Side-chain changes in a minibinder designed against a Paracoccus pantotrophus transcriptional regulator

The target was a helix-turn-helix transcriptional regulator from Paracoccus pantotrophus, possibly a single domain of the full protein. Its binding site was largely helical, with a hydrophobic stretch bordered by acidic side chains.

Target sequence: MKLRAIRESKGLSQAQLGELIGKDQATVQRAETMHKSAKLETYIACADALGVELSDIFTESRSDEEALLVIAYRSASSAARSRVLANLSEAEALPTEDDSRAKKADKGLGG

Starting 70-residue binder: SSVYLAIATKIFEMFGEFARENPEKLKSEEEIDKILSKYYRVLRDKGVSESRAELVVNVIRRLQIEELNQ

This is the structural model for those sequences.
Amino acid sequence: MKLRAIRESKGLSQAQLGELIGKDQATVQRAETMHKSAKLETYIACADALGVELSDIFTESRSDEEALLVIAYRSASSAARSRVLANLSEAEALPTEDDSRAKKADKGLGG
Amino acid sequence: SSVYLAIATKIFEMFGEFARENPEKLKSEEEIDKILSKYYRVLRDKGVSESRAELVVNVIRRLQIEELNQ
Repeated sequence: MKLRAIRESKGLSQAQLGELIGKDQATVQRAETMHKSAKLETYIACADALGVELSDIFTESRSDEEALLVIAYRSASSAARSRVLANLSEAEALPTEDDSRAKKADKGLGG
Repeated sequence: SSVYLAIATKIFEMFGEFARENPEKLKSEEEIDKILSKYYRVLRDKGVSESRAELVVNVIRRLQIEELNQ
């Protein structure tokens, strides 16, 4: 994983990146070492602050992609996070393949 | 990339709720695999590739089998 390398390439200390994302230096240190307490939200905020994608931090190797999914799994299993996401899911359903097919089906009636 | 991670996160949330409500259905590898086959199909139906859908369910499988062995 490349969070530290990308941060250093931008000339930022851990404390400076922390300030950009509203977190302390220790939170950035835990993210860079992939501590099990590091939250997915922290990695997303770091990517945004550094002007990169999550895939740039977690390389496309199977090992790094798997590590990102484990981080996401642990974040999703939090009771407080699960309750918040349940409320948002009722209001903000993700697009589905069926929704995309429905749009194509409307066009397909002309063909 | 961001759509894939969002779909995977939703699957993890759904599984987390299922596991909390139905702990008895996760007591064997056979029962775990039956549930994960359903989540694999959901991932595929949402447009997730075979390789990525396998990776998502394998993360759940690994972590659940570790819990089973505690």

Nothing was tested in the laboratory, and all structures and effects on binding were computed. The starting binder laid its first and third helices against target L68, L69, V70, A72 and Y73, while binder R52 and R62 formed salt bridges with target E65 and E66, respectively. Each variant was made from, and compared with, the best design so far, called the parent sequence. Changes and numbered positions refer to the binder, and target residues are marked as such.

L5F+L55F enlarged two leucines: L5 in the first helix, which lay against target L40 and L68, and L55 in the third, against target E65, E66 and L69. Predicted binding was judged far worse than that of the parent sequence. The variant could not be placed reliably on the target, although rigid rings may have fitted poorly where leucines had sat.

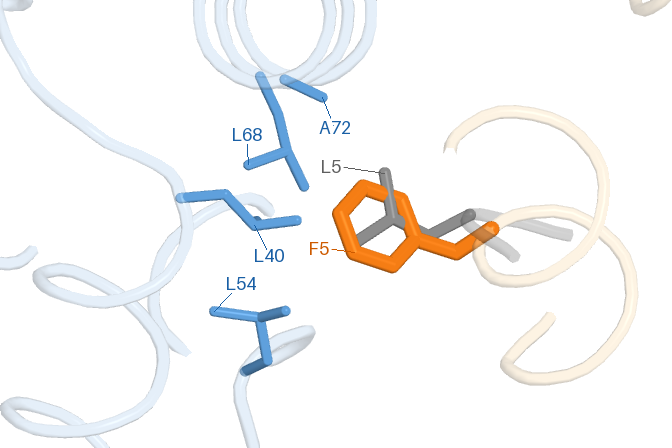
L5F beside target L40, L54, L68 and A72, with the old side chain in gray, the new one in orange and target residues in blue. In every panel, a dashed line is a polar contact in that particular model; a bond that most other predictions lack is treated as absent in the text.

T9E+F12W altered two first-helix residues. T9 grazed target L40, A72 and A76, and F12 rested on target L69, A72 and Y73. With these changes, the modelled complex was much weaker. Its geometry was uncertain, but a charge beside nonpolar residues and a bulkier ring were both plausible liabilities.

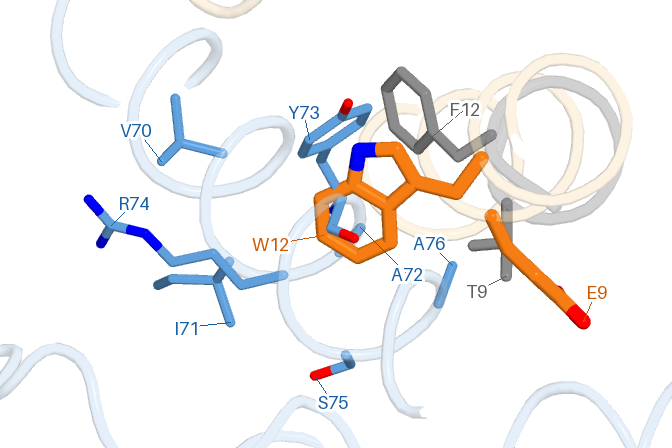
F12W and T9E laid onto the parent pose, near target A72, Y73 and A76.

A8V+K10G replaced first-helix residues that only brushed target L69 and L94, respectively. In terms of predicted binding, the variant was inferior to the parent sequence. No dependable pose emerged. Valine and especially glycine favor helices less than the residues they replaced, which may have contributed.

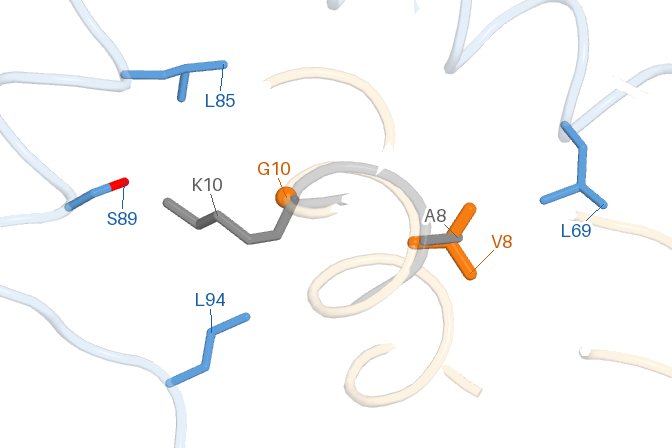
K10G and A8V laid onto the parent pose, with target L69, L85, S89 and L94.

F12S+D45R+R62L removed the ring at position 12 and the binder's salt bridge to target E66, and reversed a second-helix charge that had no lasting target contact. The changes were predicted to leave the binder holding the target far less tightly. New contacts could not be assigned, but both nonpolar packing and a charge pair had presumably been sacrificed.

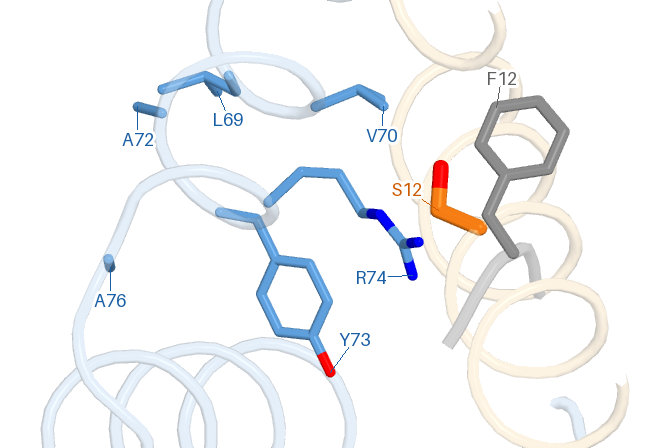
F12S with target L69, A72, Y73 and A76.

T9V+R52H+L63V changed the lightly engaged T9, the arginine paired with target E65, and a third-helix leucine lying on target Y73. Its computed binding was judged worse. The pose was unresolved, though histidine, shorter and mostly neutral, would be a poor substitute in a salt bridge.

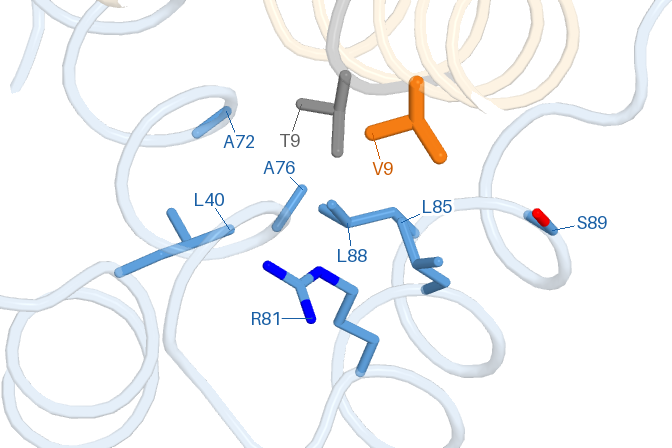
T9V with target L40, A72 and A76.

K10Q+L55I+Q64V altered the peripheral K10, the leucine against target E65, E66 and L69, and a third-helix glutamine hydrogen-bonded to target Y73. The complex was predicted to be much weaker, and no trustworthy arrangement was found. Valine could not have kept that side-chain hydrogen bond, and two additional beta-branched residues may have strained the helix.

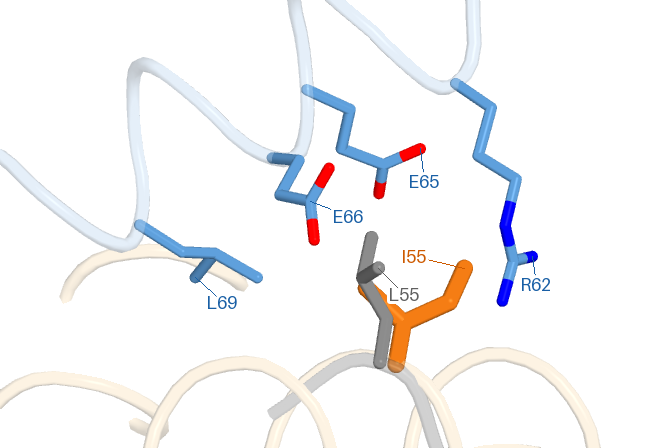
L55I laid onto the parent pose, with target R62, E65, E66 and L69.

Y4F+R20K changed both ends of the first helix, where Y4 was hydrogen-bonded to target E65 and R20 made no persistent contact. The variant was expected to bind less well than the parent sequence. Phenylalanine lacks the hydroxyl of tyrosine, but without a credible pose the cause remained open.

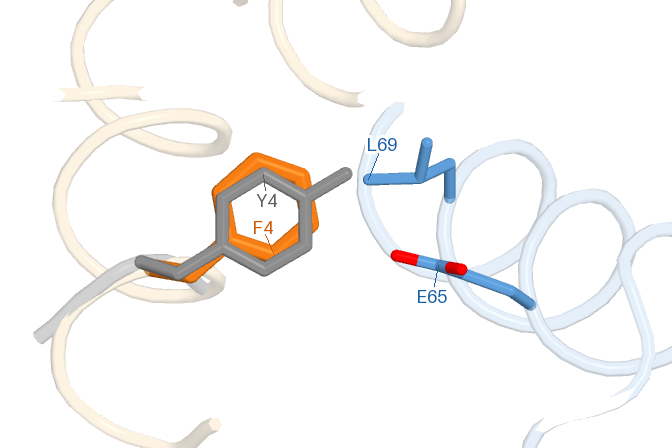
Y4F laid onto the parent pose, with target E65 and L69.

F12Y+K46R added a hydroxyl to the ring lying on target L69, A72 and Y73, and exchanged a second-helix lysine outside the interface. The binder was predicted to hold the target less tightly as a result. Its placement was uncertain, but the mostly nonpolar patch may have accommodated a larger, more polar ring poorly.

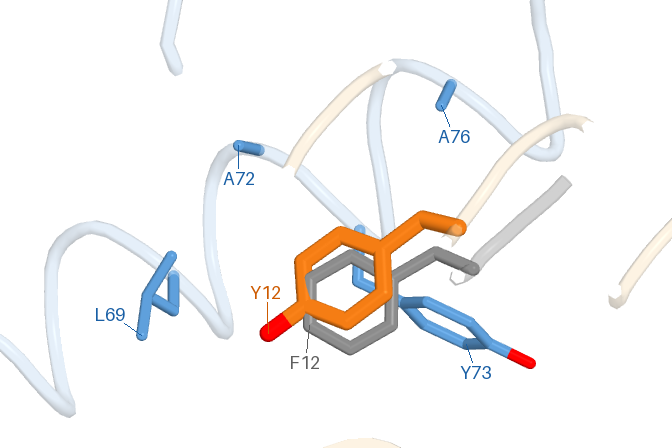
F12Y with target L69, A72, Y73 and A76.

G47L+V56A replaced a loop glycine with no regular target contact and a third-helix valine resting on target L69. Modelled binding was judged far worse, with no well-defined pose. Alanine would cover less of target L69, and the loop may have needed the backbone freedom of glycine.

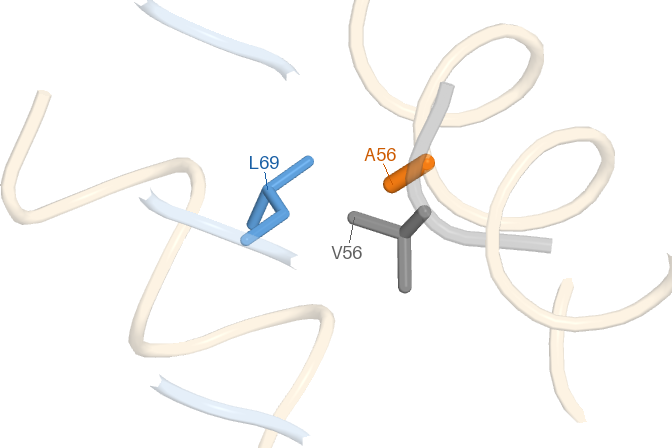
V56A laid onto the parent pose, with target L69.

F15V+R20F changed a first-helix ring that skimmed target Y73, together with the unengaged R20. When these changes were introduced, the predicted complex was much weaker. No reliable pose was obtained, and the sparse original contacts did not explain the loss.

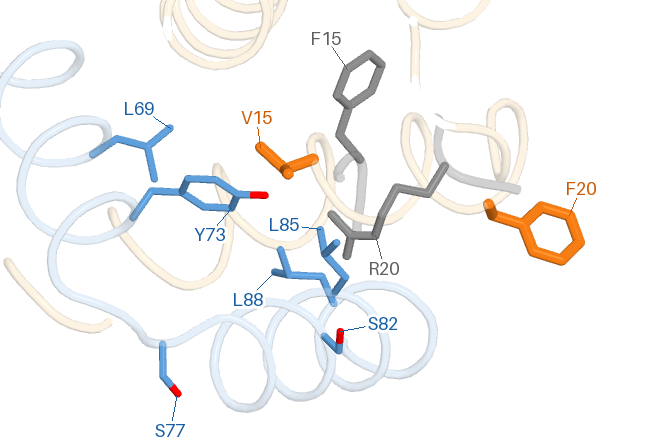
F15V and R20F with target L69, Y73, S77 and S82.

Y4M+R20K+V56W replaced the hydrogen-bond partner of target E65, the unengaged R20 and the valine on target L69. In computed binding, the variant was inferior to the parent sequence. Its contacts could not be established, although tryptophan may have been too large for the space valine had filled.

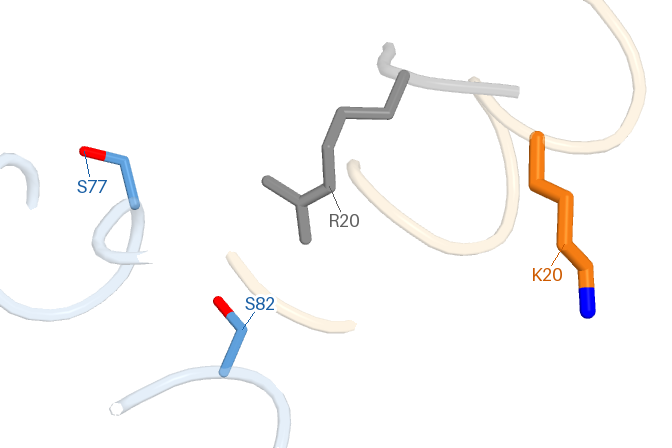
R20K laid onto the parent pose, with target S77 and S82.

Y4H+E13R changed the tyrosine bonded to target E65 and a first-helix glutamate lying against target A76. The pair was expected to leave the binder attached far less tightly. The pose was again indeterminate, but an arginine might have been repelled by nearby target R81.

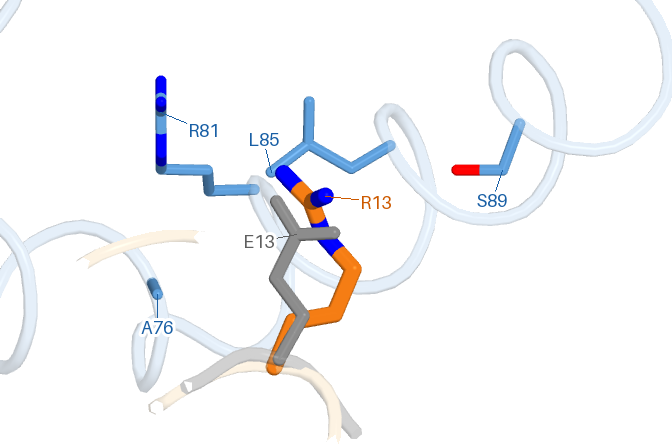
E13R laid onto the parent pose, with target A76, R81, L85 and S89.

A6K+F15W enlarged two first-helix residues, an alanine against target L94 and the ring at the edge of target Y73. Predicted binding was judged worse. Crowding was one possible cause, though the variant could not be positioned well enough to tell.

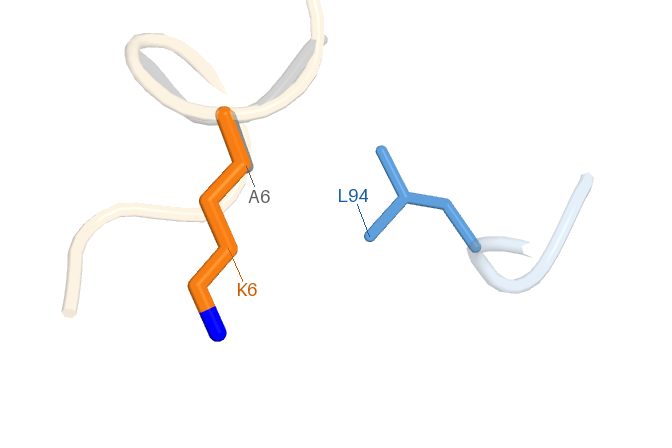
A6K laid onto the parent pose, with target L94.

G16A+R20E changed two residues late in the first helix, neither in sustained contact with the target. The modelled complex was tighter, and this variant became the parent sequence. The binder shifted, bringing A16 against target A76 and S77, and E20 against target A80 and R81, with a salt bridge to the latter. Binder F15 settled onto target Y73, while binder E13 left target A76. Alanine probably steadied the helix and supplied a small packing surface, and glutamate complemented the target arginine, but their contributions were not separated.

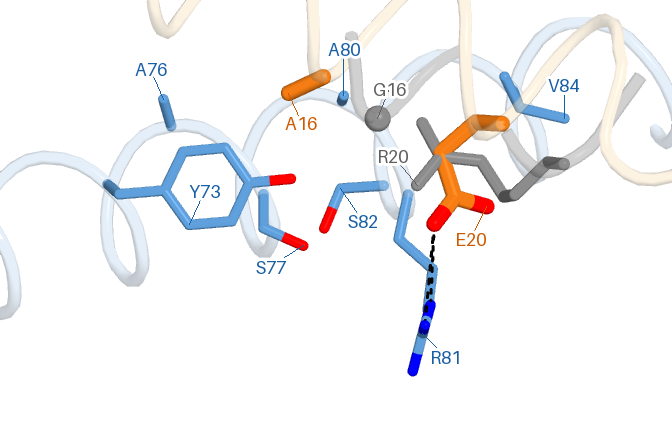
R20E and G16A with target A76, S77, A80 and R81.

T9I+F12V replaced T9, which had no stable contact in the new pose, and the ring on target L69, A72 and Y73. In terms of predicted binding, the variant was superior, and both changes were carried forward. I9 reached target L68, and V12 kept all three contacts of the phenylalanine. Binder E13 regained target A76, A16 met target Y73, and E20 formed a hydrogen bond with target S77, although binder Y4 and R52 lost their bonds to target E65. A smaller side chain that remained nonpolar, unlike the earlier serine, may have let the helix sit closer while isoleucine extended the hydrophobic contact.

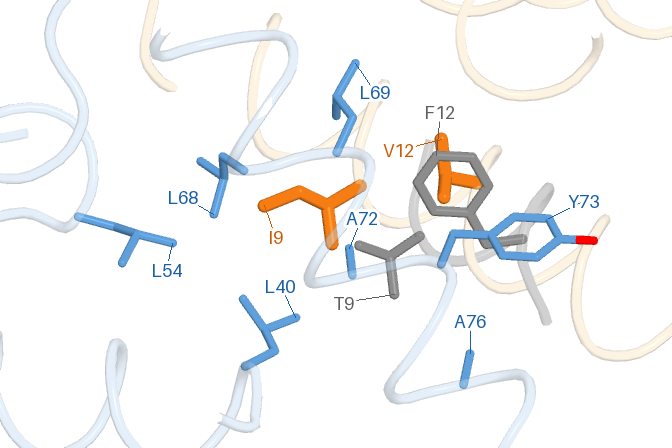
F12V and T9I with target L68, L69, A72 and Y73.

Y4F+V12F changed Y4, by then only grazing target E65, and restored the ring where V12 lay on target L69, A72 and Y73. The variant was predicted to bind less tightly and was not kept. F4 met target L69, F12 covered the same three residues as valine, and the binder R52 salt bridge returned. However, binder I9, E13 and A16 lost their contacts with target L68, A76 and Y73, respectively, consistent with a large residue at position 12 propping the helix away.

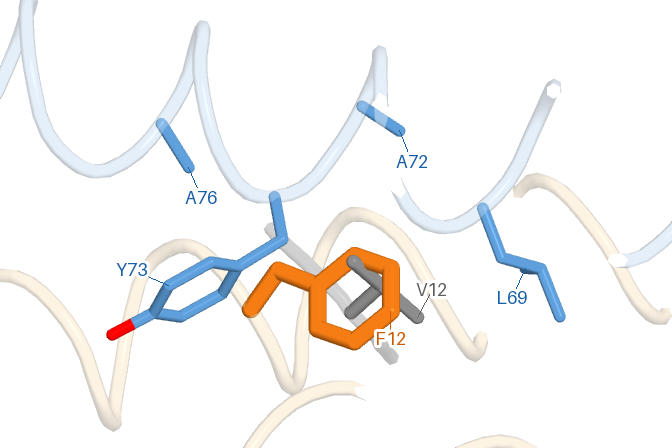
V12F with target L69, A72, Y73 and A76.

L55D+L63R put charges in place of two third-helix leucines, L55 against target R62 and E66, and L63 against target V70 and Y73. Computed binding was judged far worse than that of the parent sequence. D55 formed a salt bridge with target R62 and R63 still touched target Y73, but the binder shifted, and its A16 and E20 both lost target S77. The new charge pair apparently could not make up for the lost leucine packing.

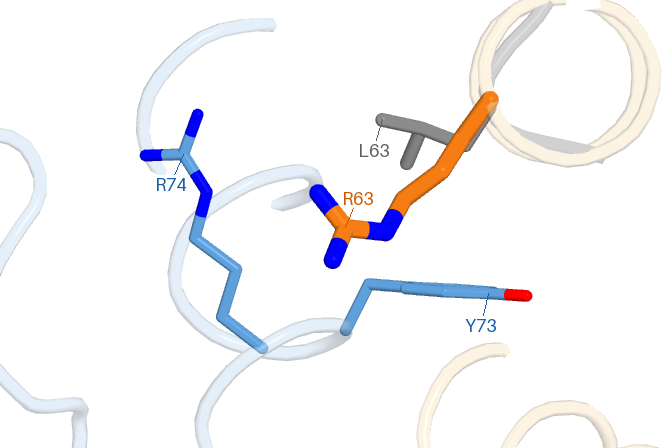
L63R with target Y73 and R74, the parent binder laid onto the new pose.

Y4F+V42I+N58S changed the tyrosine grazing target E65 and two residues, in the second and third helices, with no consistent target contact. The predicted complex was tighter, and all three changes were kept. F4 lay against target E65, while I42 and S58 stayed out of the interface. Binder A8 gained contact with target L69, and binder E21 and R52 formed salt bridges with target R83 and E65, respectively. Because Y4F had also appeared in two variants predicted to be weaker, any benefit from it probably either depended on context or was small beside indirect effects of the other changes.

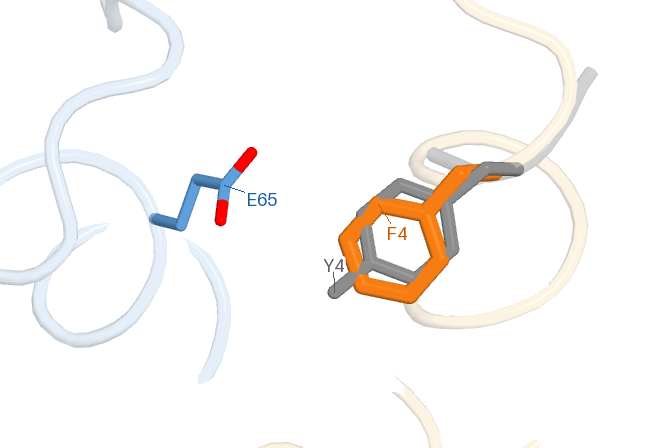
Y4F with target E65.

The best design overall was therefore Y4F+T9I+F12V+G16A+R20E+V42I+N58S. It was predicted to bind far better than the starting binder, with a confidently modelled interface.

Final binder: SSVFLAIAIKIVEMFAEFAEENPEKLKSEEEIDKILSKYYRILRDKGVSESRAELVVSVIRRLQIEELNQ

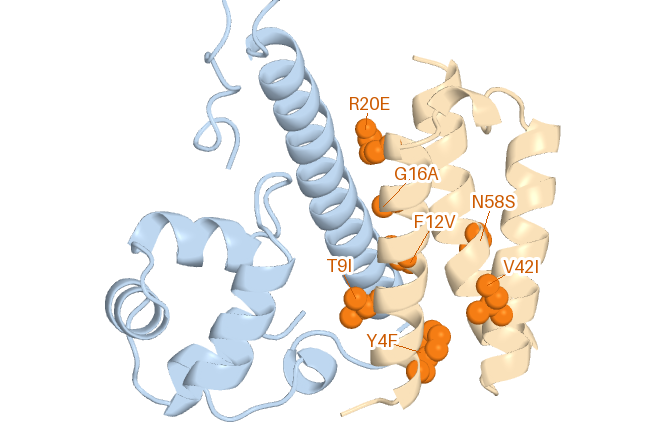
The final complex, with the target in pale blue, the binder in pale orange and side chains that differ from the start as orange spheres.

Overall, the predictions favored a binder that covered target L68, L69, V70, A72, Y73 and A76 with small to medium nonpolar side chains: L5, A8, I9, V12 and A16 on the first helix, and V56, V59 and L63 on the third. Binder F4 and L55 packed at the acidic edge, and binder Q64 hydrogen-bonded to target Y73. Complementary charges flanked this core, with binder R52 and R62 facing target E65 and E66, and binder E20 and E21 facing target R81 and R83. The predictions disfavored variants with an aromatic ring or serine at position 12, charges at positions 55 and 63, a much smaller or larger residue at position 56, or loss of either salt-bridging arginine. Since changes were always made in groups, these preferences remained inferences about individual positions.